Mutating a nanobody against an NtrC family ATPase domain protein

The target is an NtrC family transcriptional regulator ATPase domain protein from Enterobacteriaceae.

Target sequence: MGIEELLGEQGYAHLSQLLSGYLNDKQIALINKNMVREFSLHNVVNSLTILNASKTMGHIETIIAEWQHTLGFNFNNNLIISLYIHLSCMIERLVMRNEITHYKNLAEFNEQHGDFIAMVNHSFQRLKILYNVALPIAEIGYIHDIFELRIEDFRW

Starting nanobody, numbered sequentially along the chain: QVQLQESGGGLVQAGGSLRLSCAASGNIDNFKYTGWYRQAPGKEREFVAGIFNDAPEFYADSVKGRFTISRDNAKNTVYLQMNSLKPEDTAVYYCAVRIGFLGLFRSSSRYWGQGTQVTVSS

Here is the predicted structure of the unmutated complex.
């Protein structure tokens, strides 16, 4: 069974179909959550050079839970994986003082998405203090791009 | 069509308070995100405060601690309580809503009111 089968949209449905005779929905969801987290950890470990991957992902897990509550829907596996990997790499960039400061249409993004920017800044308040870093609006723009890309797949 | 009408603007002295109201046509429970924005002369429109579903309210740094956003679903109305007003708060204030699950991520899903002028004299 390939990683794409386990972690894609069909993978959760496939897992649920296989296990529904043996496990309840809560148990199946927990297995899926753990599989997504372990796959993400493997990729984060390979991507970070100075930060502890497991600790960094713990902070990000809290942020993802906060955003799911704030936005009022659960994220699919692909969005969660993208967020774990991207945010981990972003935090390391911030710590290394190598933050991204350029974003196409930055002024338009700032004007149009002040609500999203406020949500992200709120959720990163603790990490900005912990690591003594700033979070430029350009970095927030790339987070928004991940949502736009992965939320298209939700088409409901 | 969604229609929004702001009211409650006016002239106030620095240190004073105003309460803005935004009456919505249609059921405000269908609006996943509601917020207030402002535009001062010669400047771009900026986010002031927002309410997301059942999550806590969010505020721009410049107004945090002084402004409070709220909704009254029974009256189909969103409010902005503005305290400790400063001359820098002078602007046209706009109510905005987003509908749908993806509204926060798409600018085209946002509906705007006509605006209400707030002027803070020193």
């Amino acid at each position: 069974m390939g990683i794409e089968e386990l972690l894609g949209e069909q993978g959760y449905a496939h897992l649920s179909q296989l296990l529904s005779g043996y496990l309840n929905d809560k148990q199946i969801a927990l297995i899926n959550k753990n599989m997504v987290r372990e796959f993400s950890l493997h990729n984060v470990v390979n991507s970070l050079t100075i930060l502890n991957a497991s600790k960094t992902m713990g902070h990000i897990e809290t942020i993802i839970a906060e955003w799911q509550h704030t936005l009022g829907f659960n994220f699919n596996n692909n969005l969660i994986i993208s967020l774990y990997i991207h945010l981990s790499c972003m935090i390391e960039r911030l710590v290394m003082r190598n933050e991204i400061t350029h974003y196409k249409n930055l002024a338009e993004f700032n004007e149009q998405h002040g609500d999203f920017i406020a949500m992200v800044n709120h959720s990163f308040q603790r990490l900005k203090i912990l690591y003594n870093v700033a979070l430029p609006i350009a970095e927030i723009g790339y987070i928004h791009d991940i949502f736009e890309l992965r939320i298209e797949d939700f088409r409901w | 069509q969604v229609q929004l009408q702001e009211s409650g603007g006016g002239l106030v002295q620095a240190g004073g308070s105003l309460r803005l109201s935004c009456a919505a046509s249609g059921n405000i429970d269908n609006f996943k995100y509601t917020g207030w924005y402002r535009q001062a002369p010669g400047k771009e429109r900026e986010f002031v405060a927002g309410i997301f579903n059942d999550a806590p309210e969010f505020y721009a740094d410049s107004v945090k601690g002084r402004f409070t956003i709220s909704r009254d679903n029974a009256k189909n109305t969103v409010y902005l309580q503005m305290n400790s007003l400063k001359p820098e708060d002078t602007a046209v204030y706009y109510c905005a809503v987003r509908i749908g699950f993806l509204g926060l991520f798409r600018s085209s899903s946002r509906y705007w009111g006509q605006g209400t002028q707030v002027t803070v004299s020193s």

None of these binders was made or tested, so every structure and outcome is computed rather than measured.

Here is a claim: lysine in place of the binder's Phe105, in CDR3, improves predicted binding over the starting design, our first baseline. Agree or disagree?

Prediction: Disagree; it binds worse. Phe105 rests against the target's Leu71, Phe116, Phe147 and Ile151. The variant has no reliable pose, but a charged side chain probably suits this hydrophobic patch poorly.

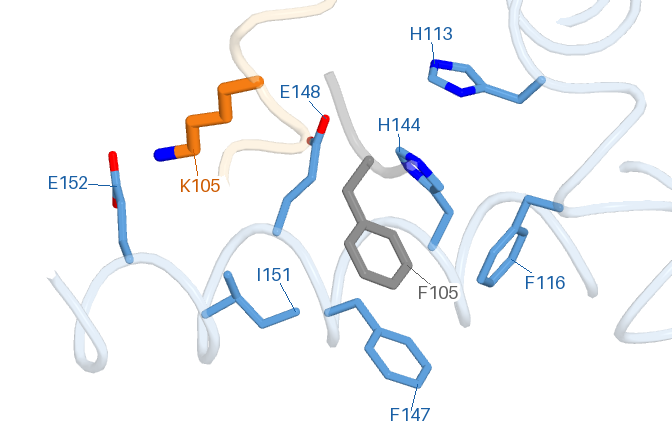
Lysine (orange) in place of Phe105 (gray), laid onto the baseline pose, with target residues including Phe116, Phe147 and Ile151 in blue. Only one of the repeated predictions is pictured each time, with dashes for its possible hydrogen bonds; the text counts only contacts that most of the models share.

Would valine in place of Leu104, together with tyrosine in place of Ser107, be expected to raise or lower binding?

Prediction: Lower it, most likely. In the baseline's CDR3, Leu104 meets the target's Leu71, Asp115 and Phe116, and Ser107 meets its Gln112. Valine may fall short or tyrosine may crowd, but the variant's placement is uncertain and neither mutation can be singled out.

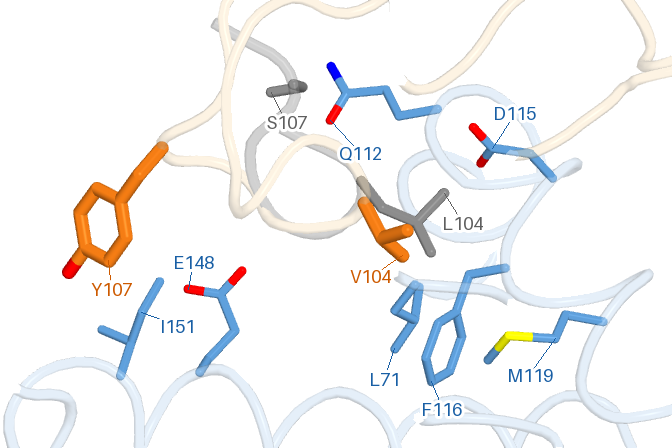
Valine in place of Leu104 and tyrosine in place of Ser107, with target Leu71, Gln112 and Phe116.

What does arginine in place of Tyr33, in CDR1, do to predicted affinity?

Prediction: Affinity falls sharply. Tyr33 has no stable target contact in the baseline, and the variant cannot be placed reliably, so the contacts leave this loss unexplained.

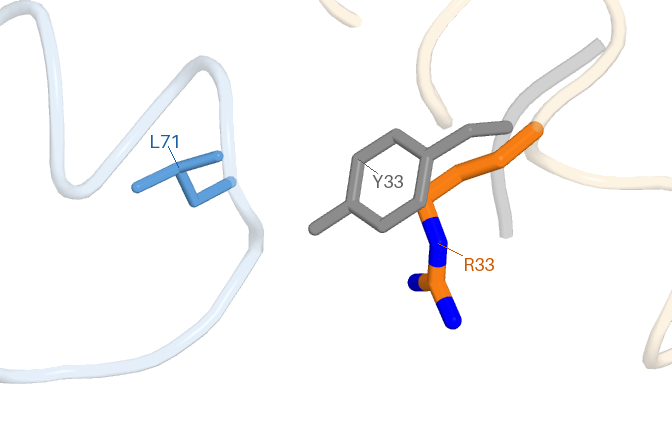
Arginine in place of Tyr33, laid onto the baseline pose, with target Leu71.

Does the variant with threonine in place of Asn53, in CDR2, gain or lose modelled affinity?

Prediction: It loses affinity. Asn53 hydrogen bonds to the backbone of the target's Leu71. Threonine's shorter, branched side chain may be unable to make that bond, though there is no dependable pose to check.

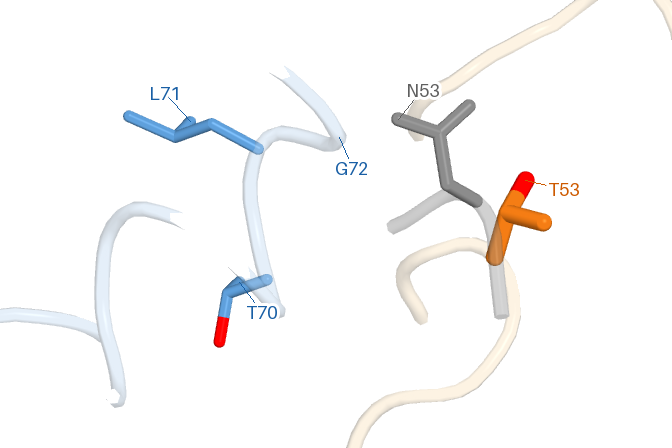
Threonine in place of Asn53, with target Thr70, Leu71 and Gly72.

Would asparagine in place of neighbouring Asp54 tighten or loosen the predicted grip?

Prediction: Tighten it. Asp54 only grazes the target's His69, and asparagine makes no lasting contact here, so the contacts do not explain the gain. Shedding a negative charge at nearly constant size may help. This variant becomes the baseline.

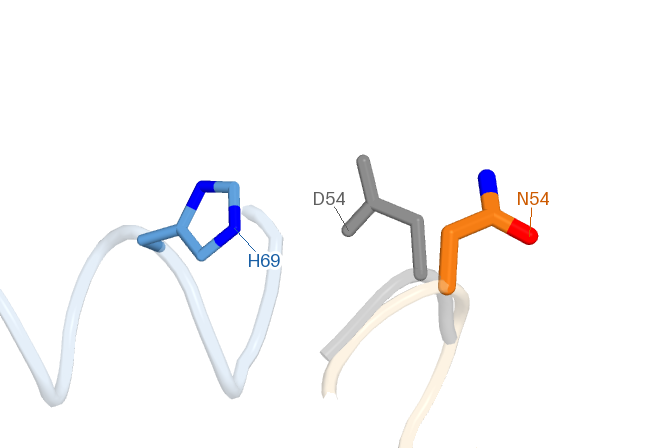
Asparagine in place of Asp54, with target His69.

Suppose someone claims that isoleucine in place of Phe52, with arginine in place of Phe105, improves computed binding. Do you agree?

Prediction: Disagree; it binds far worse. Phe52, in CDR2, lies against the target's Thr70, Asp115 and Met119, while Phe105 covers the hydrophobic patch. With both rings gone, no convincing pose emerges. Charge at position 105 is again a suspect, but either mutation could contribute.

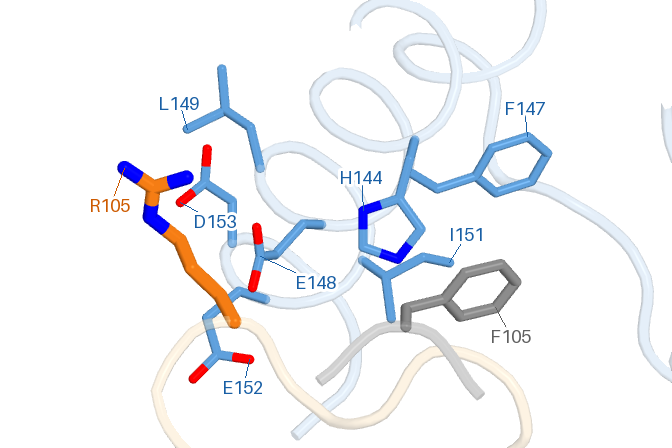
Arginine in place of Phe105, laid onto the baseline pose, with target His144, Phe147 and Ile151.

Relative to the baseline, should we expect arginine in place of Leu102, in CDR3, to raise or lower binding?

Prediction: Raise it, most likely. Leucine's contacts with the target's Ile151 and Trp156 give way to a salt bridge with its Glu152, suggesting that positive charge suits this edge of the patch. In the binder's framework, Tyr37 gains hydrogen bonds to the target backbone at Gly114 and Asp115, and Arg45 meets target Glu111, while the binder's Leu104 leaves Asp115. Arg102 joins Asn54 in the baseline.

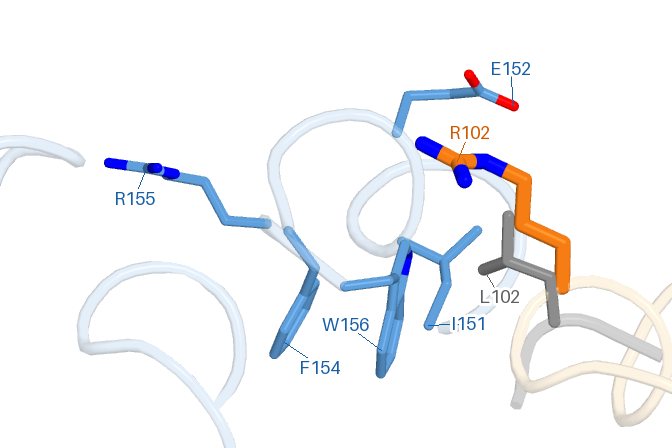
Arginine in place of Leu102, with target Ile151, Glu152 and Trp156.

How does tyrosine in place of Phe58, in CDR2, affect computed affinity?

Prediction: Affinity decreases. Either ring sits against the target's Thr70, Ala118, Met119 and His122, so the local contacts offer no explanation, although partly burying a hydroxyl could be costly. Elsewhere, the binder's Arg102 trades its salt bridge for hydrogen bonds to the target backbone at Ile151 and Phe154, and its Leu104 loses touch with target Phe73.

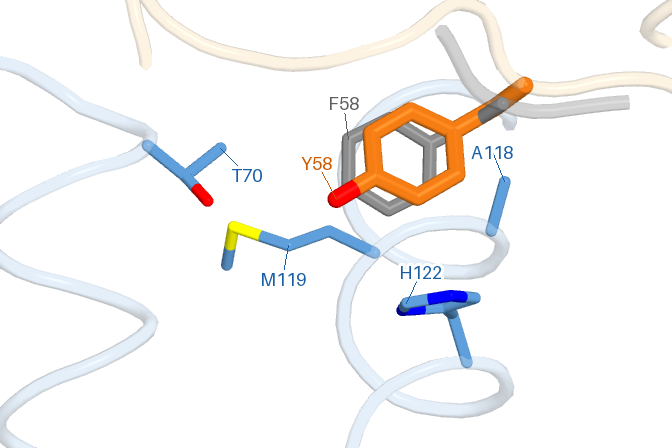
Tyrosine in place of Phe58, with target Thr70, Ala118, Met119 and His122.

With tyrosine in place of Phe105, does the binder gain or lose predicted affinity?

Prediction: It loses a great deal. Phe105 now nestles among the target's Leu71, Phe73, Phe116, His144, Phe147 and Ile151, and its backbone hydrogen bonds to His144. The variant finds no trustworthy pose. Perhaps this pocket is too snug or too nonpolar for even an added hydroxyl.

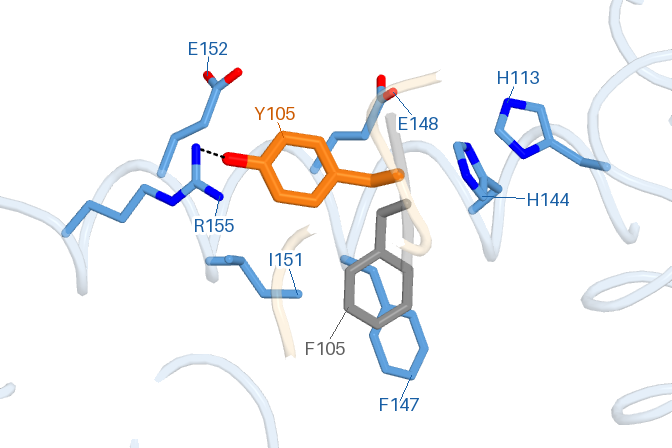
Tyrosine in place of Phe105, with target His144, Phe147 and Ile151.

Would glycine in place of Ala55 in CDR2, plus valine in place of Phe101 in CDR3, tighten or loosen the modelled grip?

Prediction: Tighten it. Position 55 has no persistent contact either way. Phe101 touches the target's Gly72, Phe73 and Trp156, whereas valine keeps only Phe73. The binder's Lys32 gains a hydrogen bond to the backbone of target Gly72, and its Ser107 one to target Gln112, while the framework contacts that arrived with Arg102 disappear. The loops may be settling differently, though neither mutation alone can take the credit. Both enter the baseline.

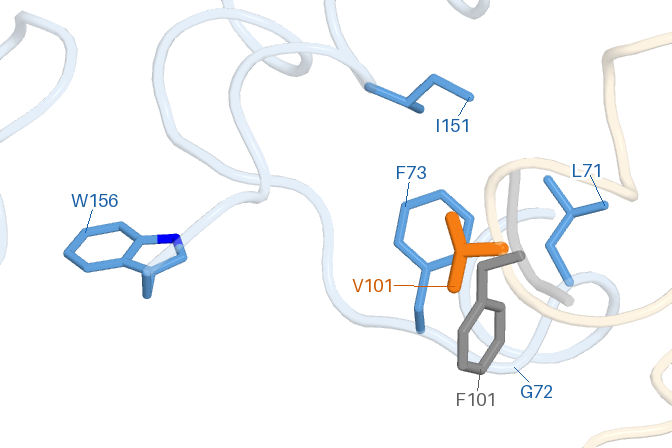
Valine in place of Phe101, with target Gly72, Phe73 and Trp156.

Consider the claim that tyrosine in place of Phe52, with serine in place of Pro56, improves predicted binding. Agree or disagree?

Prediction: Disagree; it is about equal. Tyrosine keeps the ring's contacts with the target's Thr70 and Leu71, while serine only brushes Thr70, where proline sat firmly. In the same loop, Asn54 gains contact with target His69 and Thr70, including a hydrogen bond to His69, but the binder's Ser107 loses its bond to Gln112. These shifts may cancel, and the baseline stands.

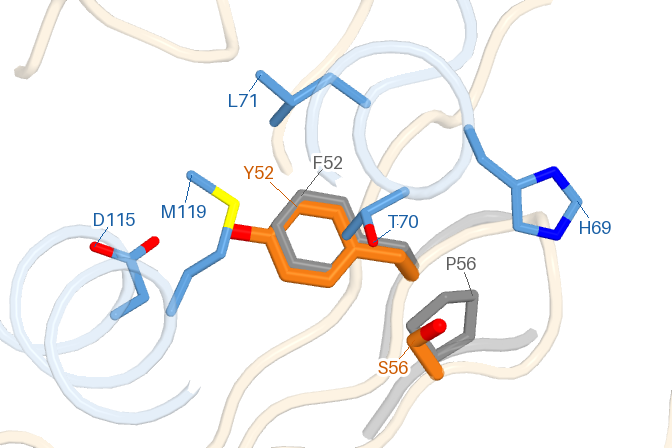
Tyrosine in place of Phe52 and serine in place of Pro56, with target His69, Thr70 and Leu71.

Would you expect arginine in place of Leu104, alongside tyrosine in place of Phe105, to raise or lower binding?

Prediction: Lower it, by a wide margin. Leu104's contacts with the target's Leu71 and Phe73 vanish, and Tyr105 merely skims target Leu71 and Ile151. The binder's Lys32, Phe52 and Val101 also lose contacts. The hydrophobic centre of the interface seems to come apart, but tyrosine was already very damaging alone, so arginine's share is unknown.

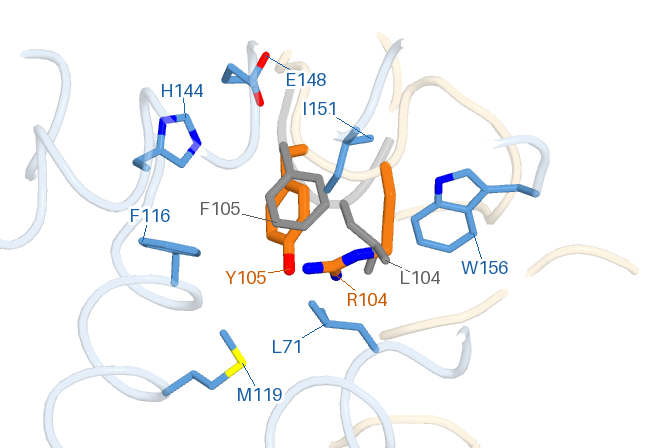
Arginine in place of Leu104 and tyrosine in place of Phe105, with target Leu71, Phe116 and Ile151.

What effect does threonine in place of Ser107 have on modelled affinity?

Prediction: No discernible effect. Both residues touch the target's Gln112, and the hydrogen bond moves from there to its His113. One small hydroxyl side chain apparently serves as well as the other, and Ser107 stays.

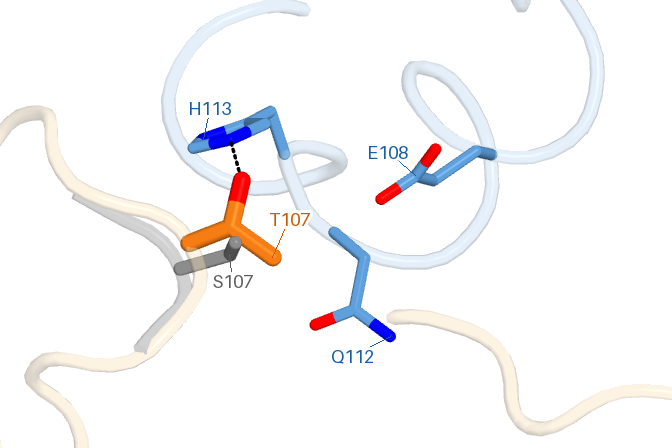
Threonine in place of Ser107, with target Gln112 and His113.

If alanine in place of Arg98, in CDR3, accompanies threonine in place of Ser107, is predicted affinity gained or lost?

Prediction: Neither; it is roughly conserved. Alanine gives up Arg98's salt bridge to target Asp115 and its hydrogen bond to the Gln112 backbone, and Thr107 only grazes target Gln112 and His113. The binder's Phe47, Phe58 and Arg110 also shed contacts, but its Arg106 gains a salt bridge to target Glu148 and its Asn54 settles against target His69, perhaps compensating. Since threonine alone is neutral, Arg98 looks dispensable here. Neither mutation is kept.

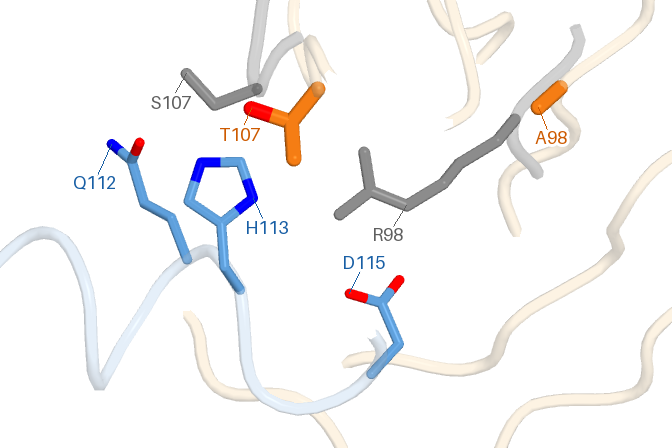
Alanine in place of Arg98 and threonine in place of Ser107, with target Gln112, His113 and Asp115.

Would tyrosine in place of Phe52, on its own, tighten or loosen the computed grip?

Prediction: Neither, likely. Both rings lean on the target's Thr70 and Leu71, and the hydroxyl seems to be accommodated without adding anything. The baseline keeps Phe52.

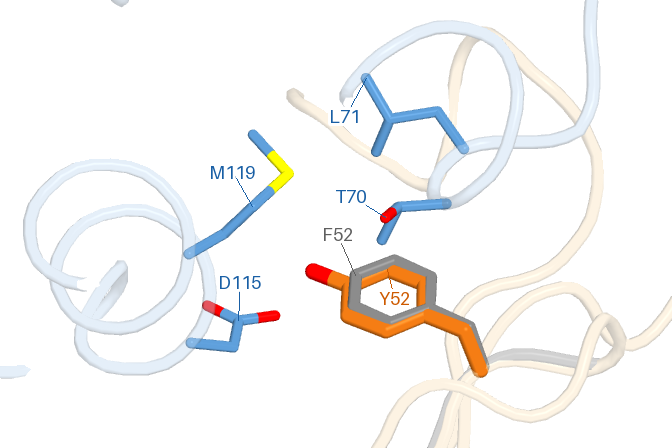
Tyrosine in place of Phe52, with target Thr70 and Leu71.

The best design overall carries Asn54, Gly55, Val101 and Arg102. Its interface is modelled with confidence, and it is predicted to bind far better than the start.

Final sequence: QVQLQESGGGLVQAGGSLRLSCAASGNIDNFKYTGWYRQAPGKEREFVAGIFNNGPEFYADSVKGRFTISRDNAKNTVYLQMNSLKPEDTAVYYCAVRIGVRGLFRSSSRYWGQGTQVTVSS

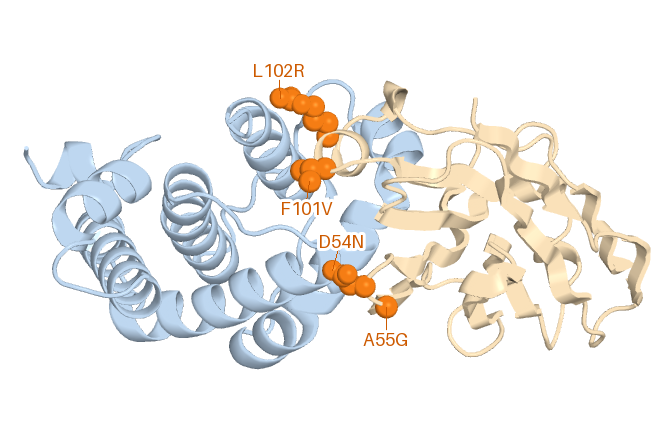
The final complex, with the target pale blue, the binder pale orange and side chains that differ from the start as orange spheres.

So what does this target want from a binder? Above all, the predictions favor phenylalanine at binder position 105, in the pocket formed by target Leu71, Phe73, Phe116, His144, Phe147 and Ile151, with Leu104 alongside. In CDR2 they favor rings against target Thr70: phenylalanine at 58, and phenylalanine or tyrosine at 52. They also favor keeping Asn53, and Tyr33, which hydrogen bonds to target Asp115 in the final model.

Around that centre, they favor neutral Asn54, the smaller pair Gly55 and Val101, serine or threonine at 107, and arginine at 102. Individual salt bridges seem less decisive: Arg98's can be spared, and in the final model the binder's Arg106 pairs with target Glu152, while Arg102 rests on target Ile151, close to the like-charged Arg155. The mutations to avoid, on these predictions, are a positive charge or a hydroxyl at 105, tyrosine at 58, arginine at 33, threonine at 53, and valine at 104 combined with tyrosine at 107.